A nanobody against a DUF2007 domain-containing protein

The surface this nanobody covers is made of a β-strand, a neighbouring helix and the loops at their ends, with acidic side chains along the strand and its exit and hydrophobic ones along the helix. It belongs to a DUF2007 domain-containing protein from the Terrabacteria group, and the sequence may be just one domain of that protein. All structures and binding effects here are computed predictions, not experimental findings.

Target sequence: MARPKTLVAAAEFDDRSQAEEAWALLNDAGIPANVETDPGPLGRRVVSRVFVHRRDLDEAQRVLTPYVTGLG

Starting nanobody: QVKLQESGGGLVQPGESLTLSCAVSVRDFSDYALGWYRQAPGKQREMVASISRNNIRMYLDSVKGRFTVSRDNTKNTVKLQMNSLKPEDTAIYYCNAHRRRGGDASEYWGQGTQVTVSS

The two are predicted to dock like this:
């Protein structure tokens, strides 16, 4: 999760490279995005997230849906 | 014959937790993306949480930090842990399984399980 209140995670990933692929898809769609990687609670699990502006969340999730729900 | 069976719904108080589970009877479960959708009376069905075959997770903004989706490829189940429940979470919750293969898409829905959060 980004610290600015206007940024929200569009998706969570176990692998940073997957988050970077999602970033590239969002960028191609004209949606500004950032990738952040956190160690997770208690340092047990690394989680990567792609953040977008809250106003863009719905569109970002629509753009990502074919790739994250099994259209691969 | 594919069958999705939800369980774990019920009536709870605000702030309480529920765990929804969905048993998915398919041959190649690990090839499916899975999701939870909900529909309240008079509203359109909305995606609540989804989890891809590669464990990529997406959430509705209003449930982030409160709901967690997970999958168990050994037991052919997808679960939704719902914490800090609110009255606006009241809805029928549906399990969904989705797979695309060679340009064809397969999509299956469960019958739904009622979640009611009352004051």
């Amino acid at each position: 999760m980004a610290r600015p209140k206007t940024l929200v995670a569009a998706a969570e990933f176990d692998d940073r490279s997957q988050a970077e692929e999602a970033w590239a898809l969002l960028n191609d769609a004209g949606i500004p995005a950032n990738v952040e990687t956190d160690p997770g609670p208690l340092g047990r699990r690394v989680v990567s997230r792609v953040f977008v502006h809250r106003r863009d969340l719905d569109e970002a999730q629509r753009v990502l849906t074919p790739y994250v729900t099994g259209l691969g | 014959q594919v069958k999705l069976q939800e369980s774990g719904g019920g009536l709870v108080q605000p702030g309480e937790s529920l765990t929804l589970s969905c048993a998915v009877s398919v041959r190649d479960f690990s090839d499916y993306a899975l999701g939870w959708y909900r529909q309240a009376p008079g509203k359109q069905r909305e995606m609540v949480a989804s989890i891809s075959r590669n464990n990529i997770r997406m959430y509705l903004d209003s449930v982030k930090g409160r709901f967690t989706v997970s999958r168990d490829n050994t037991k052919n189940t997808v679960k939704l842990q719902m914490n800090s429940l609110k009255p606006e979470d009241t809805a029928i919750y549906y399990c969904n399984a989705h797979r695309r293969r060679g340009g064809d898409a397969s999509e299956y829905w469960g019958q739904g399980t009622q979640v009611t959060v009352s004051s």

Residues are numbered sequentially along each chain, without an antibody numbering scheme. In the starting model, most of the contact comes from CDR2. The binder's Arg57 makes a backbone-to-backbone hydrogen bond with target Glu12 and salt bridges with Glu12 and Asp14. Binder Ile56 lies against target Phe13, Gln18 and Val68, and binder Met58 against target Ala11, Gln61, Leu64 and Val68. In the framework, the binder's Asp61 pairs with the target's Arg54. Each step makes its changes on the reference, the best design up to that point, and is compared with it.

The first step, S52F+N54A, is predicted to improve binding. Both positions are in CDR2. Phe52 rests on target Val68, as the serine did, and Ala54 only grazes target Gln18, as the asparagine did. Nearby, binder Ile56 loses its contact with Gln18. A phenyl ring can cover a valine much more fully than a small hydroxyl side chain can, so better hydrophobic burial is a plausible explanation, but the two changes arrive together and neither can take the credit. This design becomes the reference.

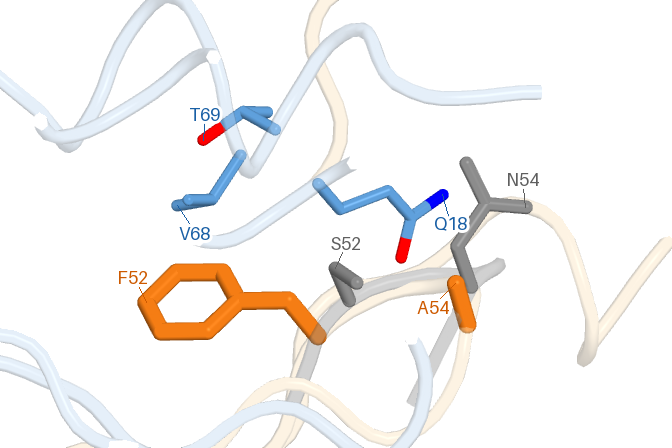
S52F+N54A beside target Gln18, Val68 and Thr69, with old side chains in gray, new ones in orange and target residues in blue. These views use one predicted model apiece and draw its polar contacts as dashes; the text follows the consensus of the predictions, so the two can differ.

With F52S+R57K, the nanobody is predicted to bind far more weakly, and the model cannot place it reliably on the target. The serine removes the ring from target Val68. The lysine keeps the positive charge facing target Glu12 and Asp14, but its single amino group is less suited than arginine's broad guanidinium to engaging two carboxylates. Either loss could be responsible, and the reference stands.

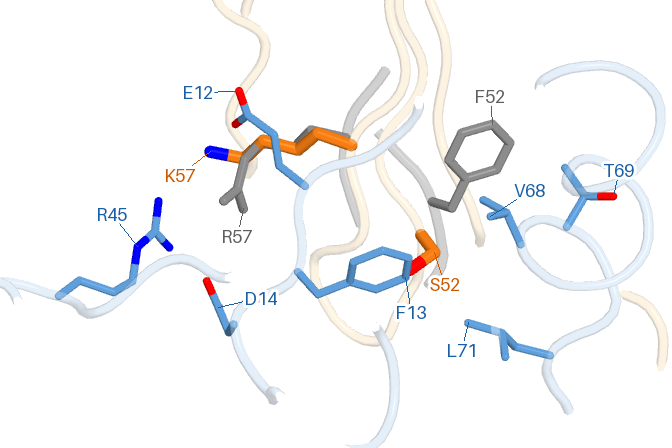
F52S+R57K with target Glu12, Asp14 and Val68.

M58I is predicted to impair binding severely, leaving no dependable bound arrangement. In the reference, Met58 of CDR2 lies between target Ala11 on the strand and Gln61 and Leu64 on the helix. Isoleucine is also hydrophobic, but it is shorter and branches next to the backbone. The inference is that this space needs methionine's reach and flexibility as well as its nonpolar character.

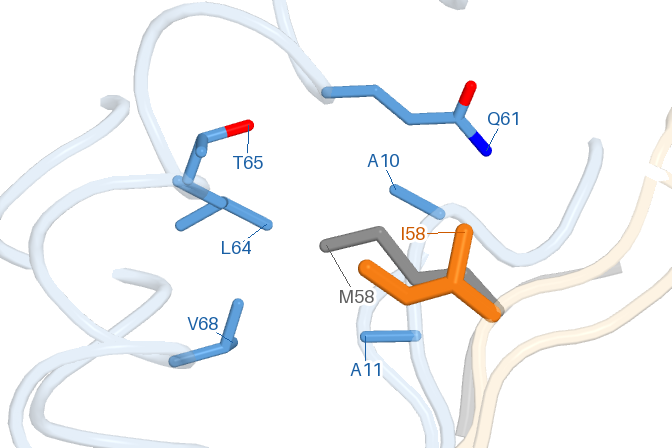
M58I among target Ala11, Gln61 and Leu64.

For A54Y+M58K, the prediction is much weaker binding, with the position of the nanobody uncertain. Lysine is long and flexible like methionine, but it would bring a charge into the largely nonpolar space by target Ala11 and Leu64. Tyrosine adds considerable bulk where Ala54 only brushed target Gln18. The lysine is the likelier culprit, although this pair cannot establish that.

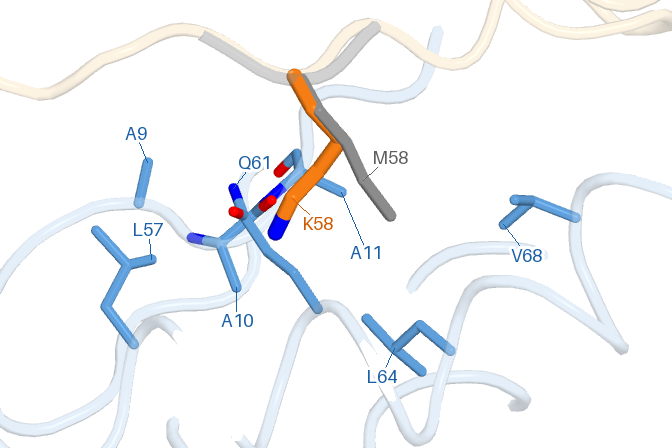
M58K, overlaid on the reference pose, with target Ala11, Gln61 and Leu64.

R57I+H98Q is predicted to impair binding greatly. Here a complex is still modelled, and Ile57 keeps the backbone hydrogen bond to target Glu12, which does not require a particular side chain. The salt bridges to Glu12 and Asp14 are gone, as is the packing against Glu12. In CDR3, His98 had a marginal contact with target Thr69, and Gln98 has no consistent partner. The larger chemical loss is at position 57, though the two effects are not separated.

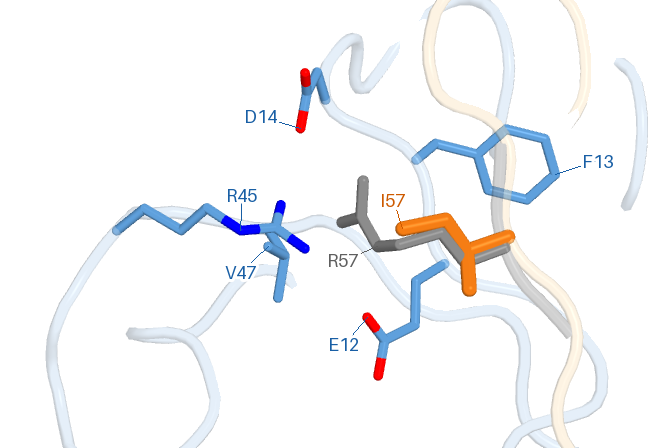
R57I facing target Glu12, Phe13 and Asp14.

The R57V variant is predicted to bind much more weakly, and no convincing complex emerges. Valine is common in β-strands, but it is short and uncharged, so it can neither reach nor pair with the carboxylates of target Glu12 and Asp14. Because this is a single change, it points directly to the arginine side chain as important.

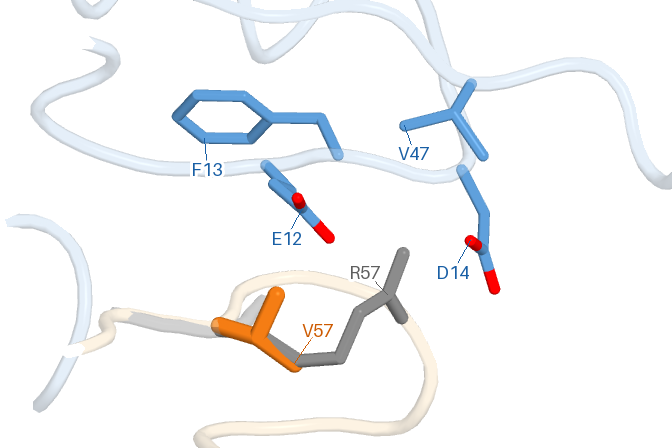
R57V, overlaid on the reference pose, with target Glu12 and Asp14.

Next comes F52S+M58I, which is predicted to impair binding badly. The nanobody has no well-defined position on the target. The pair gives up the ring on target Val68 and the methionine against target Ala11, Gln61 and Leu64. Since M58I already has a large effect alone, this says little about the serine.

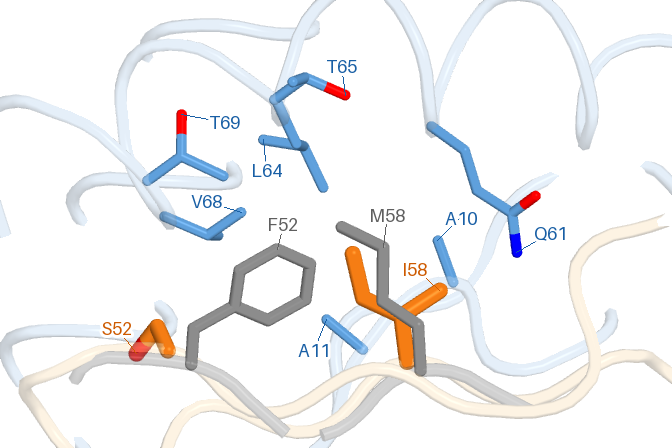
F52S+M58I with target Ala11, Gln61, Leu64 and Val68.

A54L+M58A is predicted to bind far more weakly than the reference, again without a reliable placement. Alanine at 58 would leave most of the methionine's space beside target Ala11 and Leu64 empty. Leucine at 54 adds hydrophobic bulk near polar target Gln18, at a position that had hardly any contact. An unfilled gap is a reasonable explanation, but the leucine may contribute.

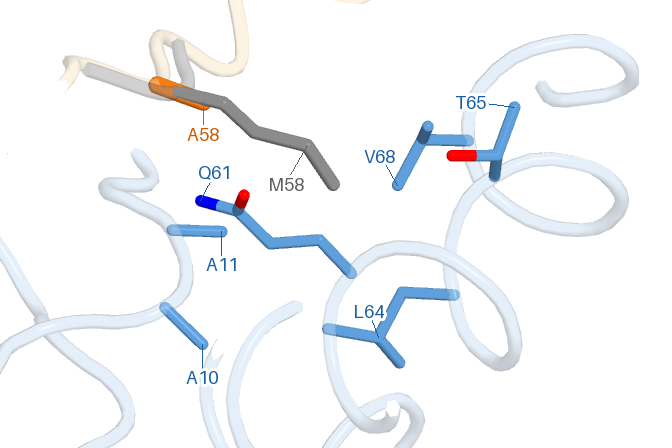
M58A, overlaid on the reference pose, with target Ala11, Gln61 and Leu64.

Making R57Y is predicted to impair binding sharply. Tyr57 preserves both the backbone hydrogen bond to target Glu12 and the packing against that residue, but it has no positive charge, and the salt bridges to Glu12 and Asp14 disappear. This is an informative comparison: with the main-chain bond and the packing retained, the loss most likely reflects the missing charge pairing.

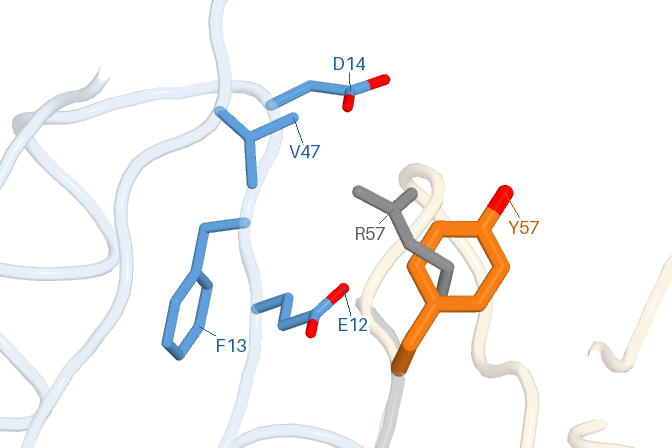
R57Y next to target Glu12, Phe13 and Asp14.

With F52V+R57N, binding is predicted to be much weaker, and the model settles on no clear complex. Valine stays hydrophobic but offers target Val68 less surface than phenylalanine. Asparagine can donate hydrogen bonds, but it is short and neutral, a poor substitute for arginine opposite target Glu12 and Asp14. Given the other results at 57, the asparagine alone could account for the outcome.

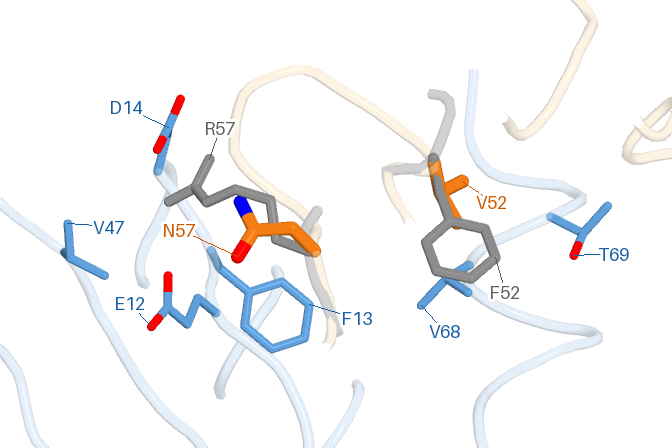
F52V+R57N, overlaid on the reference pose, with target Glu12, Asp14 and Val68.

F52H is predicted to impair binding substantially. His52 still sits on target Val68, so the contacts themselves do not explain the difference. Imidazole is smaller and more polar than a phenyl ring, and its nitrogens need hydrogen-bond partners that a valine side chain cannot supply. This suggests that the position favors a large nonpolar surface, and that being aromatic is not enough.

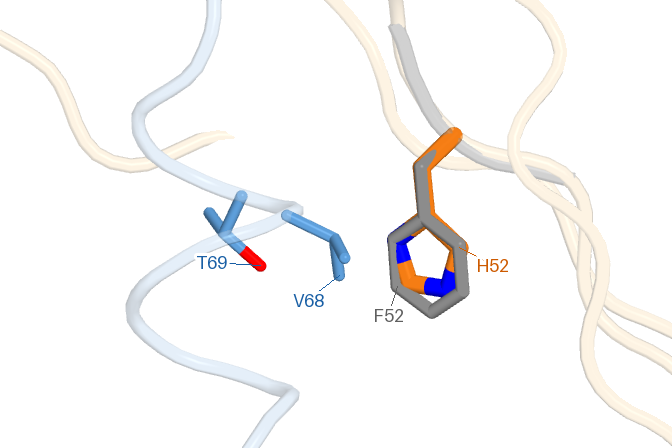
F52H beside target Val68 and Thr69.

The R57K+M58I variant is predicted to bind far more weakly, with no trustworthy pose. Both changes look conservative, yet together they alter the group that pairs with target Glu12 and Asp14 and the shape that fits against target Ala11, Gln61 and Leu64. M58I is sufficient for a large loss, so whether lysine could serve at 57 remains open.

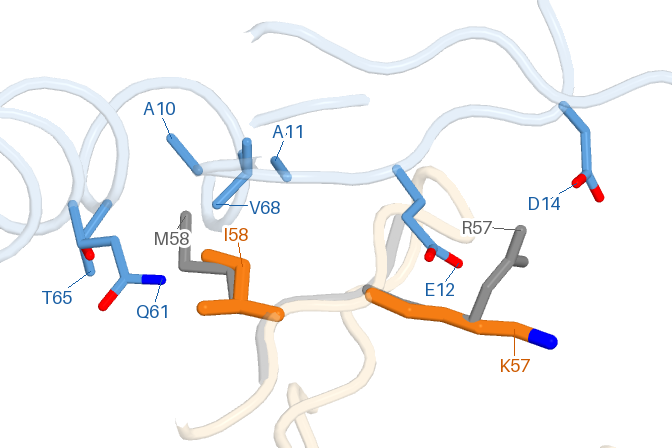
R57K+M58I, overlaid on the reference pose, with target Ala11, Glu12, Asp14 and Gln61.

For N55F+R100A, a large impairment of binding is predicted, and the bound arrangement becomes uncertain. In the reference, Asn55 of CDR2 makes only glancing contact with target Glu12 and Asp14, and Arg100 of CDR3 with target Thr69. Such light contacts hardly explain so large an effect. A bulky nonpolar ring may be unwelcome beside the carboxylates, or the CDR2 turn may depend on asparagine, but the alanine cannot be excluded as a cause.

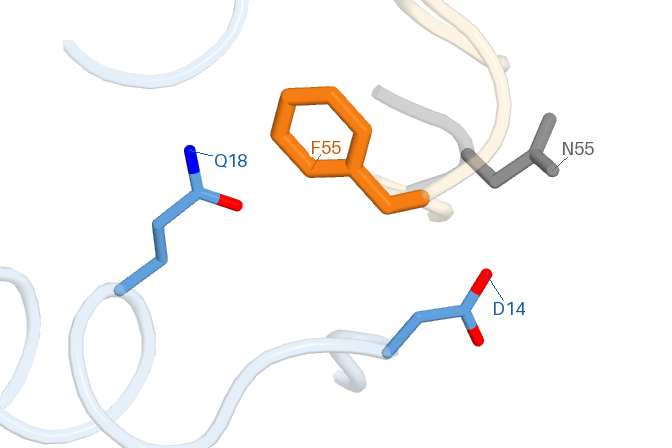
N55F near target Asp14 and Gln18.

F52R+I56L is predicted to bind much more weakly, and the model finds no secure placement. Arginine puts a charged side chain where phenylalanine covered target Val68. Leucine moves the branch point of a CDR2 residue that, in the reference, fits against target Phe13, Val68 and Leu71. Both changes disturb the same hydrophobic patch, one through polarity and the other through shape, and either could matter.

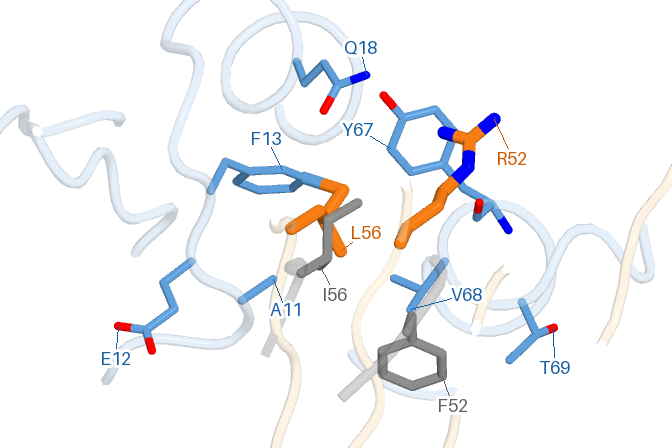
F52R+I56L with target Phe13, Gln18 and Val68.

The pair R53F+M58R is predicted to impair binding heavily, leaving the complex poorly defined. Arg53 in CDR2 lies against target Leu71 and hydrogen bonds to the backbone of Gly70 and Leu71, at the end of the helix. A phenylalanine side chain could pack there but could not make hydrogen bonds. Arg58, meanwhile, would force a large charged group into the methionine's place by target Ala11 and Leu64. The blame cannot be divided between them.

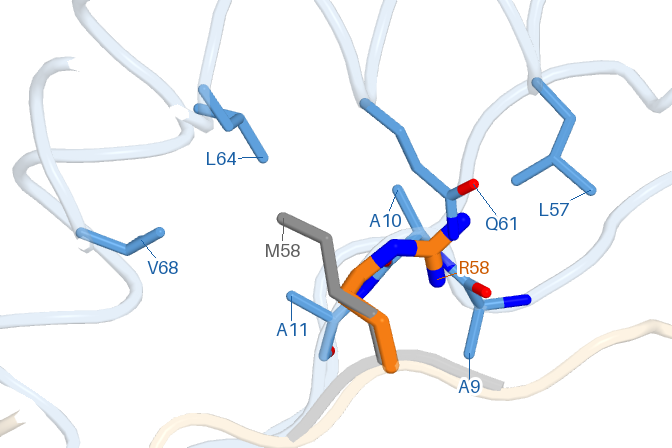
M58R, overlaid on the reference pose, with target Ala11, Gln61 and Leu64.

R57I on its own is predicted to bind far more weakly, this time without a reliable pose. Like valine and tyrosine, isoleucine offers no charge to target Glu12 and Asp14. The earlier loss with R57I+H98Q therefore needs no contribution from the glutamine to explain it. The reference is still the S52F+N54A design.

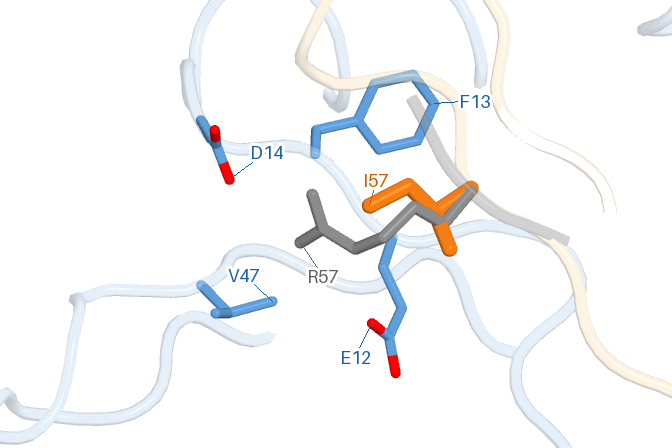
R57I, overlaid on the reference pose, with target Glu12 and Asp14.

With R100K+G103D, the nanobody is predicted to bind more tightly. Both changes are in CDR3. Lys100 just brushes target Thr69, as the arginine did, and neither glycine nor aspartate at 103 contacts the target consistently. The contacts offer no explanation. An indirect effect on loop conformation or overall charge is possible, and neither change is tested alone. Both are carried into the new reference.

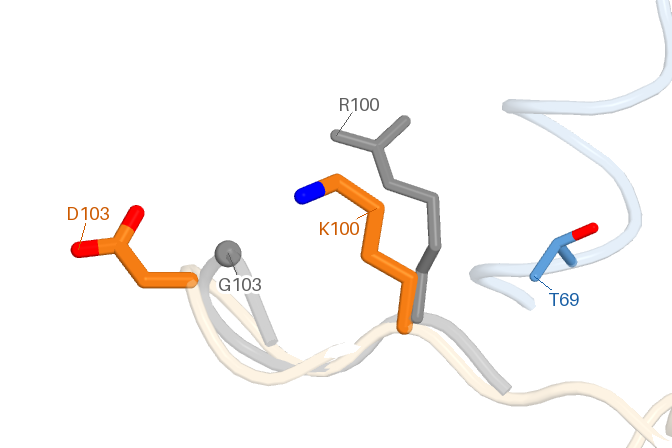
R100K+G103D with target Thr69.

I56V is predicted to improve binding. Valine keeps isoleucine's branch next to the backbone and is shorter by one carbon. It still lies against target Phe13 and Val68 but no longer touches Leu71, which now meets the binder's Ala54 instead. The smaller side chain may let the CDR2 turn settle more comfortably on this patch while preserving the main hydrophobic contacts. The change is kept.

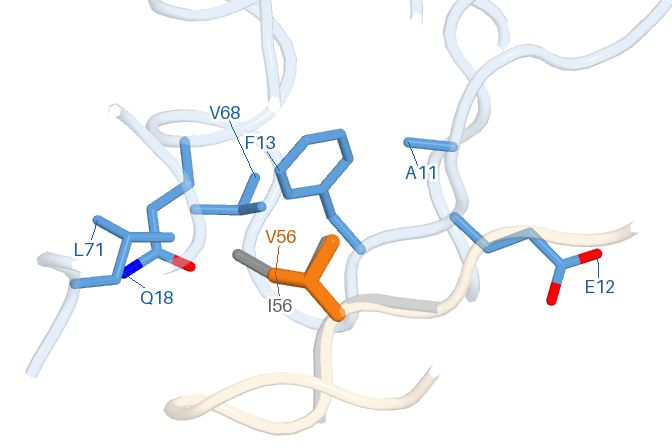
I56V among target Phe13, Val68 and Leu71.

This last reference is the best design of the run. It carries S52F+N54A+I56V+R100K+G103D, has a confidently modelled interface, and is predicted to bind far more tightly than the starting nanobody.

Final nanobody: QVKLQESGGGLVQPGESLTLSCAVSVRDFSDYALGWYRQAPGKQREMVASIFRANVRMYLDSVKGRFTVSRDNTKNTVKLQMNSLKPEDTAIYYCNAHRKRGDDASEYWGQGTQVTVSS

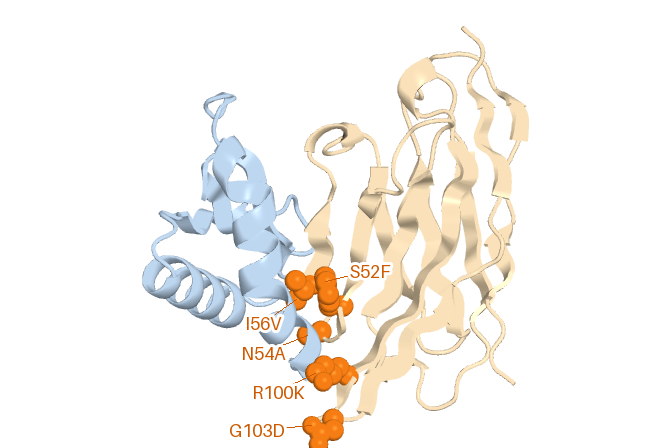
The final complex, with the target in pale blue, the binder in pale orange and the side chains that differ from the start as orange spheres.

What the predictions favor on this target is a CDR2 that pairs with the strand and fits closely against the helix. Binder position 57 wants arginine, with its backbone bonded to target Glu12 and its charge shared between Glu12 and Asp14. Position 58 favors the long, unbranched, nonpolar methionine against target Ala11, Gln61 and Leu64. Target Val68 is best covered by phenylalanine at 52, together with a compact valine at 56 that also meets target Phe13.

Around this core, the best model has binder Arg53 hydrogen bonded to the backbone of target Leu71, Ala54 against the same leucine, and Asn55 hydrogen bonded to target Asp14. These are sensible to keep, though none is tested alone. The backbone bond from binder Tyr59 to target Gln61 and the salt bridge from binder Asp61 to target Arg54 persist without being probed. CDR3 contributes little direct contact, and its Lys100 and Asp103 are favored only as a pair. The predictions argue against neutral residues at 57, a polar ring at 52 and branching at 58, and, less directly, against charged side chains at 52 or 58 and a very small one at 58.